# Mutating an antibody Fv against a cupin domain-containing protein

The target is a cupin domain-containing protein from Hyphomicrobiales: MEVGVWECTPGRFKAARETNSEICHIVSGRVSLHNSDGTSRDVGPGEMLVLPIGWRREWTIHEKTRKLYILHFMG

The starting Fv, numbered sequentially along each chain: VH: QVQLQQPGAELVMPGASVKLSCKASGYTYTNYYMHWVKQRPGEGLEWIGEIWSLDGDTNDNQKFKGKATLTVDKSSSTAYMQLSSLTSEDSAVYYCARQTYDEDTGSDIDYWGQGTSVTVSS VL: DIQMTQSPSSLSASLGGKVTITCKASQDVYKFLAWYQHKPGKGPRLLIHYTSTLEPGIPSRFSGSGSGRDYSFSISNLEPVDIATYYCLQLYRGLTFGAGTKLELK

Computed backbone of the complex, before any changes:
């Protein structure tokens, strides 16, 4: 299990939780998560994300974003 | 040194298909988008679509749906675009371009191939 | 789909002069806007990403600015090597290039 803080610059990328899961809290900034069906969800300060194993989505980082995260590793 | 290698030219018949390649070398990072871009003579740059290198998931410009099919071979670091049912409108230079993300510097399209010139004979 | 309107389509300017090119997006692109130089026989060259960040090795006489839907790009102290076609690119969702601006020296 790993706990930390991540800061990131605006941009976009795809990410996957293939062998781990993540719970994170957005401390500052703003992101969008894009689903495969074309819908999206904006996430901002005070909000929590749960990213289970098998989770796969595109992130768009709209402004410098800071998150507190917990990673749980399988095995 | 990062390079995206494309064949220089392809001469093809109307109605045929052609498969263009874009071989990446000089880097080991495997999480990127590969983009394909069309430029007809005297015209601007037109985005065809993108493919995510890790699982082959694509996002295509609707204008090119049914015309262009994007694939990737991770083991050879080569991206492909197949153009089908070729017409004179498909005669153009086709570029591949890599987009990456870095948490400190963000996203950009930092490397371009030199382009493949496709000529559809009349 | 996001459209990009780039102006002007061509420019003629003198050595040592300054030019400005603009791009307007059909919706907010959140500063995900880049500027490219394209010369015949070569792939496009990235000059500026995220509106105003110069790529390594790009001279400071190139600059960019903007926000929301409205973006601009400038070259000062024009040199003969700056003869090229310049494109903006939005990369917020998909990619959309501007139509390009051909730069010529008088």
């Amino acid at each position: 299990m790993e706990v930390g803080v991540w800061e990131c610059t605006p941009g976009r990328f795809k990410a996957a939780r293939e062998t781990n899961s993540e719970i994170c809290h957005i401390v500052s900034g703003r992101v969008s998560l894009h689903n495969s069906d074309g819908t999206s969800r904006d996430v901002g300060p005070g909000e929590m994300l749960v990213l289970p194993i098998g989770w796969r989505r595109e992130w768009t980082i709209h402004e410098k974003t800071r998150k507190l995260y917990i990673l749980h590793f399988m095995g | 040194q990062v390079q995206l290698q494309q064949p220089g030219a392809e001469l093809v018949m109307p109605g045929a298909s052609v498969k263009l390649s874009c071989k990446a070398s000089g880097y080991t990072y495997t999480n990127y988008y590969m983009h394909w871009v069309k430029q007809r003579p005297g015209e601007g740059l037109e985005w065809i679509g993108e493919i995510w290198s890790l699982d082959g998931d694509t996002n295509d410009n609707q204008k090119f749906k049914g015309k262009a099919t994007l694939t990737v071979d991770k083991s050879s670091s080569t991206a492909y675009m197949q153009l089908s049912s070729l017409t004179s409108e498909d005669s153009a230079v086709y570029y591949c371009a890599r987009q990456t993300y870095d948490e400190d510097t963000g996203s950009d399209i930092d490397y371009w191939g030199q382009g493949t010139s496709v000529t559809v004979s009349s | 789909d996001i459209q990009m309107t780039q102006s002007p389509s061509s420019l003629s300017a003198s050595l040592g002069g300054k030019v400005t090119i603009t791009c307007k997006a059909s919706q907010d692109v959140y500063k995900f806007l880049a500027w490219y130089q394209h010369k015949p026989g070569k792939g496009p060259r990235l000059l500026i990403h995220y509106t105003s960040t110069l790529e390594p090795g790009i001279p400071s006489r190139f600059s960019g600015s903007g926000s929301g839907r409205d973006y601009s790009f400038s070259i000062s102290n024009l040199e003969p090597v700056d003869i090229a076609t310049y494109y903006c690119l939005q990369l917020y969702r998909g990619l959309t290039f501007g139509a390009g601006t051909k730069l010529e020296l008088k």

All structures and binding effects here are computed predictions that would need testing in the laboratory.

## Heavy E50->D / heavy D104->S

The first candidate shortens two acidic side chains. Heavy E50, in CDR-H2, forms a salt bridge with target R12 but lies near the like charge of target E58. Heavy D104, in CDR-H3, hydrogen-bonds through its backbone to target T9.

The pair is expected to reduce affinity, so the starting design remains the baseline. Heavy D50 has no stable target contact, probably for lack of reach, and heavy S104 only grazes target T9. Heavy Y33 and Q99 also lose their hold on target R12, though new contacts appear elsewhere. Either mutation could be responsible.

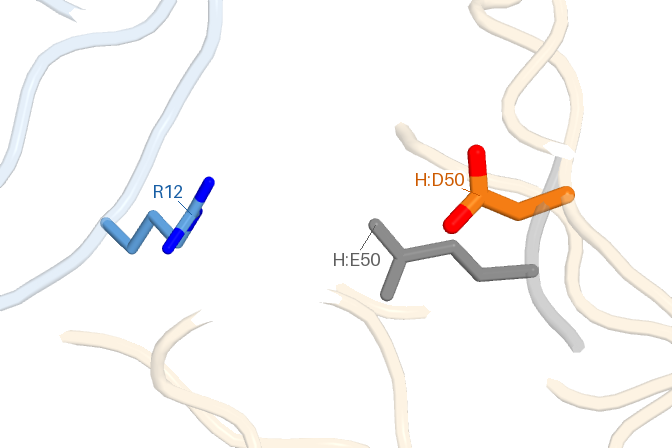
Heavy E50->D, with the old side chain in gray, the new one in orange and target R12 in blue. The close-ups each come from a single predicted structure, whose polar contacts are dashed; only those that persist from model to model count as bonds in the text.

## Heavy Q99->E / light Y50->L

Heavy Q99, in CDR-H3, hydrogen-bonds to target R12, while light Y50, in CDR-L2, rests against target P10.

The modelled interface improves, and both mutations enter the baseline. Heavy E99 forms a salt bridge with target R12, and light L50 still covers target P10. Elsewhere, heavy D55 gains a salt bridge to target K14 and a few other contacts drop away. Glutamate adds a complementary charge with almost no change in shape, a plausible source of the gain, although the leucine may contribute.

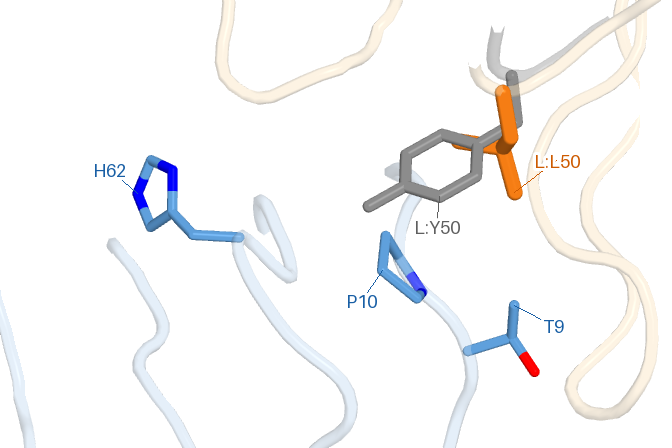
Light Y50->L beside target T9, P10 and H62.

## Heavy S53->P / heavy E99->R / light L91->I

Heavy E99 carries the new salt bridge to target R12. Neither heavy S53, in CDR-H2, nor light L91, in CDR-L3, touches the target consistently.

This candidate is expected to hurt badly and is dropped. The Fv can no longer be placed reliably on the target, so its new contacts are unknown. Arginine at heavy 99 would face another arginine, probably turning attraction into repulsion, and proline may also distort CDR-H2.

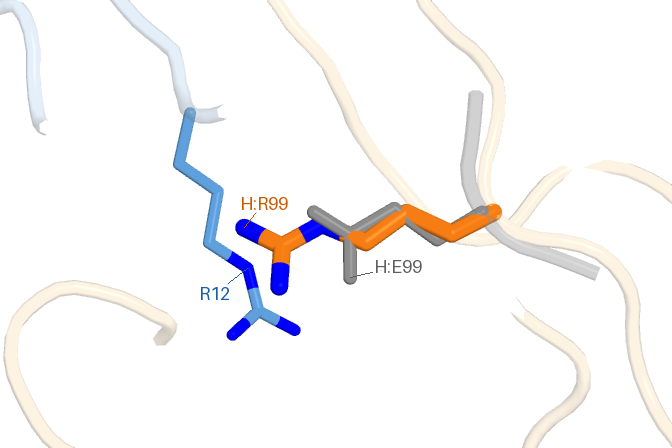
Heavy E99->R laid onto the baseline's pose, with target R12.

## Heavy D57->P / heavy E99->R / light L50->V

Heavy D57, in CDR-H2, pairs with target K14, and heavy E99 with target R12. Light L50 lies against target P10.

The modelled interface deteriorates sharply, and the baseline stays. No dependable binding geometry emerges. Removing the acidic partners of two basic target residues is a likely cause. Heavy E99->R is shared with the previous candidate, which makes it a suspect without isolating its effect.

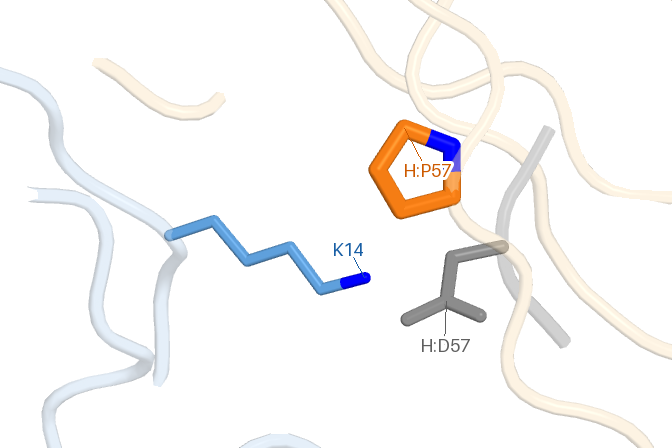
Heavy D57->P next to target K14.

## Light L91->I

This candidate moves the branch point of light L91, which makes no lasting contact with the target.

Affinity is expected to stay about the same, and the baseline keeps leucine. Isoleucine does not engage the target either. This suggests that the large loss in the earlier candidate containing it comes from the accompanying heavy-chain mutations.

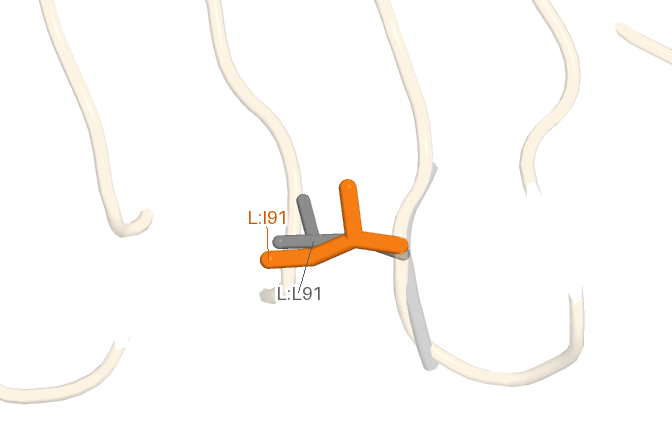
A close-up of light L91->I.

## Heavy Y33->K / heavy E50->F / light L50->K

Heavy Y33, in CDR-H1, leans on target R12 and hydrogen-bonds to target E58. Heavy E50 bridges to that same arginine, and light L50 contacts target P10.

Together the mutations are expected to reduce affinity greatly, and none is kept. The Fv's position becomes uncertain. Plausibly, the lysines are poor substitutes for an aromatic ring and a nonpolar contact, while phenylalanine offers no polar partner to target R12 or E58.

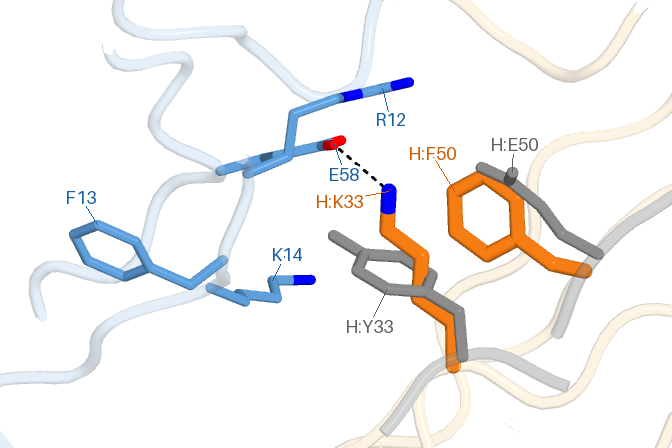
Heavy Y33->K / heavy E50->F with target R12, F13, K14 and E58.

## Light G94->V

Light G94, in CDR-L3, has no persistent target contact in the baseline.

Valine is expected to hurt here, so glycine stays. The new residue makes no stable contact either, leaving the result unexplained by the contacts. A branched residue restricts the backbone more than glycine does, which may not suit the loop's present surroundings.

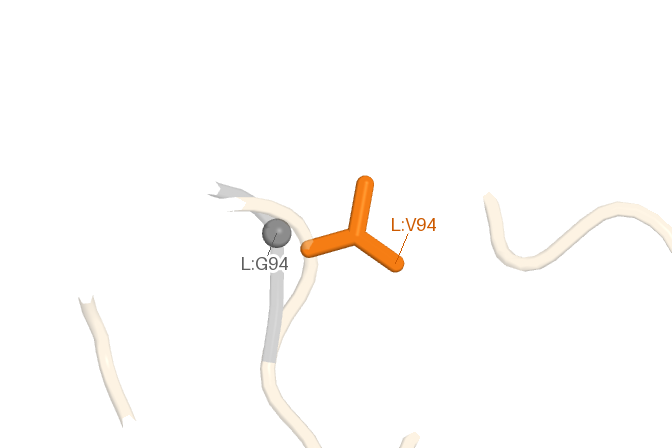
A close-up of light G94->V.

## Heavy Y101->G / heavy G106->S

Both positions lie in CDR-H3. Heavy Y101 spreads across target T9, G11, R12 and F13 and hydrogen-bonds to the backbone of T9. Heavy G106 just brushes target T9 and P10.

The modelled interface deteriorates severely, and the candidate is set aside. Its binding arrangement cannot be predicted with confidence. Losing the tyrosine probably removes a broad packing surface and loosens the loop, though the serine's share is unknown.

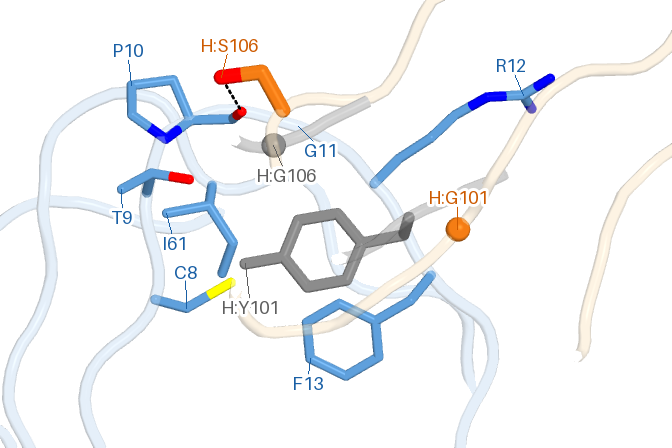
Heavy Y101->G / heavy G106->S with target C8 through F13 and I61.

## Heavy Y101->W / light Y30->S

Here heavy Y101, lying along target T9 to F13, receives a larger ring system. Light Y30, in CDR-L1, has only glancing contact with target R30 and H62.

A large reduction in affinity is expected, so the baseline is unchanged. Yet heavy W101 keeps the hydrogen bond to the target T9 backbone and contacts target W6, C8, G11, R12 and F13, while light S30 remains marginal. These contacts do not explain the loss, and neither mutation can be blamed alone.

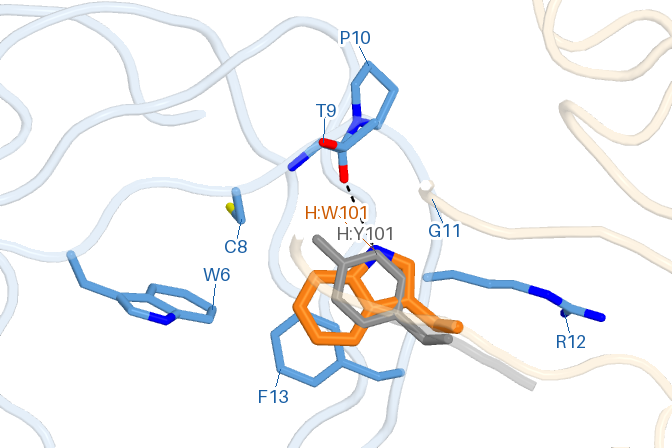
Heavy Y101->W with target W6 and C8 through F13.

## Light Y30->N

Light Y30, which skims target R30 and H62, now changes on its own.

The modelled interface is about as good as before, and the mutation is not adopted. Light N30 does hydrogen-bond to the backbone of target H62. A new hydrogen bond often just replaces one made with water, which may be why nothing is gained overall.

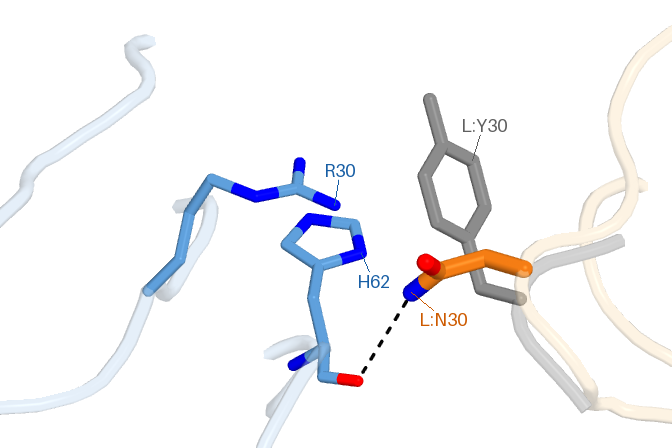
Light Y30->N near target R30 and H62.

## Heavy D55->N / heavy Y101->T / heavy S107->G

Heavy D55, in CDR-H2, forms a salt bridge with target K14, and heavy Y101 covers the target from T9 to F13. Heavy S107, in CDR-H3, sits against target G11 and hydrogen-bonds to the target backbone at P10 and R12.

This combination is expected to hurt greatly and is discarded. No reliable complex is predicted. Each mutation removes something the interface uses (a charge, a ring or a hydroxyl), so the damage may be cumulative.

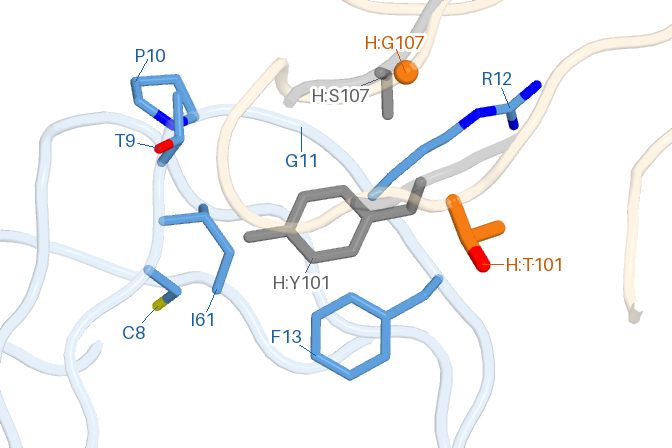
Heavy Y101->T / heavy S107->G laid onto the baseline's pose, with target C8 through F13 and I61.

## Heavy Y33->E / heavy T105->Q / heavy S107->Y

Heavy Y33 contacts target R12 and E58. Heavy T105, in CDR-H3, scarcely reaches target T9, while heavy S107 fits closely against target G11.

Affinity is expected to fall steeply, and the baseline holds. The Fv's placement is too uncertain to assign contacts. Glutamate at heavy 33 could repel target E58, and tyrosine may be too bulky for the serine's place beside the target backbone.

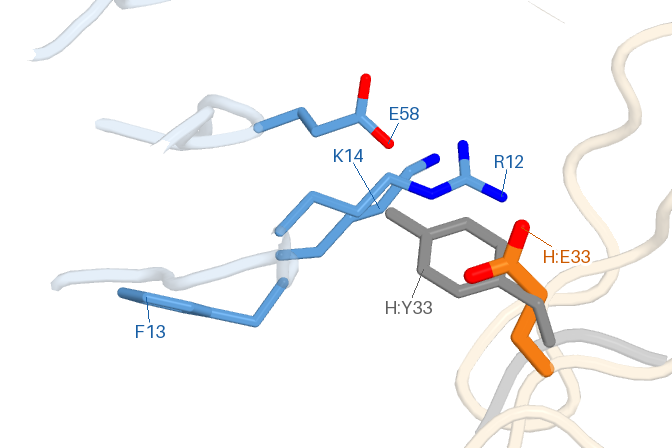
Heavy Y33->E laid onto the baseline's pose, with target R12, F13, K14 and E58.

## Heavy D57->N

This mutation swaps the carboxylate of heavy D57, salt-bridged to target K14, for a neutral amide.

The modelled interface deteriorates, so aspartate is retained. Heavy N57 hardly meets target K14, and light F32 loses contact with target H62. Because the two side chains are nearly the same size, the negative charge is probably what matters here.

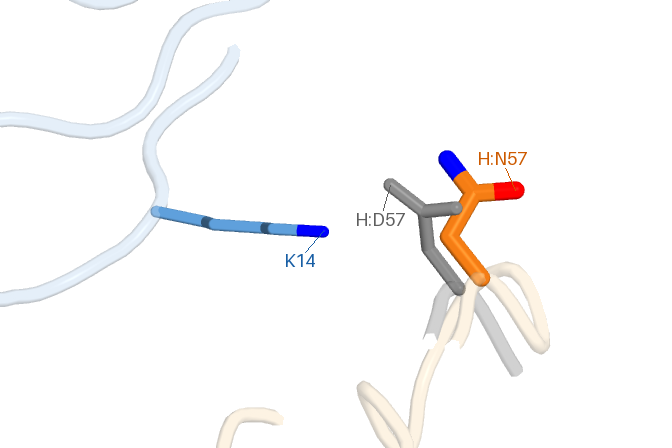
Heavy D57->N next to target K14.

## Heavy E50->R / light Y30->N / light T51->S

Heavy E50 pairs with target R12 while sitting close to target E58. Light Y30 grazes target R30 and H62, and light T51, in CDR-L2, has no regular target contact.

The candidate is expected to enhance affinity, and all three mutations join the baseline. Heavy R50 forms a salt bridge with target E58, though it now lies near the like charge of target R12. Light N30 bonds to the target H62 backbone, and light S51 stays off the interface. Heavy Y33 shifts from target R12 toward F13 and K14. Heavy N31 regains a bond to that lysine's backbone, while heavy D55 loses its salt bridge to it.

The charge reversal may work because heavy E99 already serves target R12, freeing heavy 50 to pair with target E58. Light Y30->N alone makes little difference, which points toward the arginine, but its effect is not isolated.

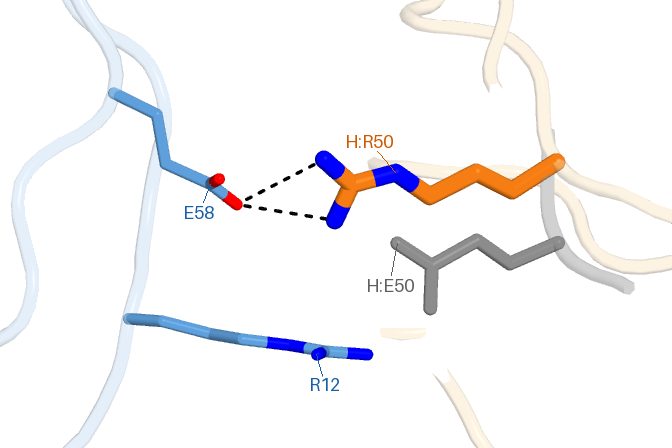
Heavy E50->R with target R12 and E58.

## Light G94->V

In the current baseline, the backbone of light G94 hydrogen-bonds to target R12.

This time valine is expected to help, and it is carried forward. Light V94 keeps the same backbone bond, so no new contact explains the gain. Perhaps valine's stiffness becomes useful once the loop is positioned against the target. The same mutation can have opposite predicted effects in different backgrounds.

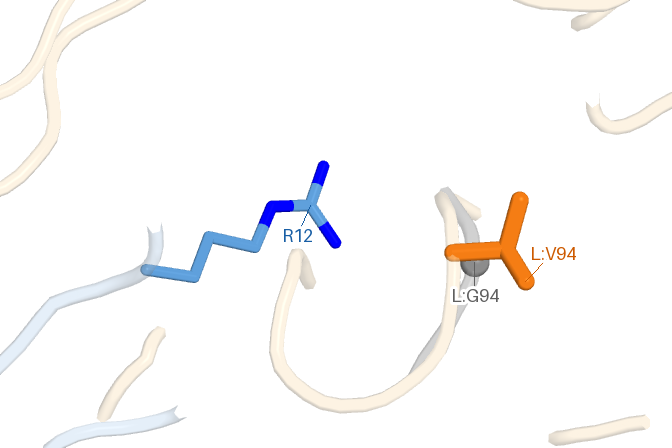
Light G94->V beside target R12.

## The resulting design

The best design overall carries heavy E50->R / heavy Q99->E / light Y30->N / light Y50->L / light T51->S / light G94->V. Its modelled interface is greatly improved over the start and is predicted with confidence.

Its sequence: VH: QVQLQQPGAELVMPGASVKLSCKASGYTYTNYYMHWVKQRPGEGLEWIGRIWSLDGDTNDNQKFKGKATLTVDKSSSTAYMQLSSLTSEDSAVYYCARETYDEDTGSDIDYWGQGTSVTVSS VL: DIQMTQSPSSLSASLGGKVTITCKASQDVNKFLAWYQHKPGKGPRLLIHLSSTLEPGIPSRFSGSGSGRDYSFSISNLEPVDIATYYCLQLYRVLTFGAGTKLELK

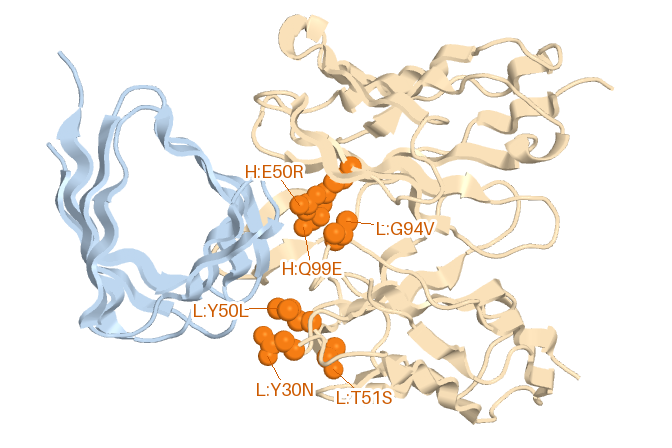
The whole final complex, with the target in pale blue, the Fv in pale orange and side chains that differ from the start as orange spheres.

## What this target wants from a binder

The predictions favor complementary charges along the target's strands: heavy E99 for target R12, heavy D57 for target K14 and heavy D55 for target R56. With heavy E99 present, they also favor a design with arginine at heavy 50, facing target E58.

Aromatic side chains supply much of the modelled packing. Heavy Y101 lies across target W6, T9 and G11 to F13, heavy Y33 and W52 meet target K14, and light F32 and Y92 together cover target P10, T60 and H62. Heavy E103, D104 and the small S107 add hydrogen bonds, as does the CDR-L3 backbone at target R12. Valine at light 94 is favored only in the background where that bond already exists.

The predictions argue against neutralizing heavy D57. Less directly, since the evidence comes from combined mutations, they disfavor arginine at heavy 99, a charge at heavy 33, aspartate or phenylalanine at heavy 50, proline at heavy 53 or 57, and replacing heavy Y101 or S107.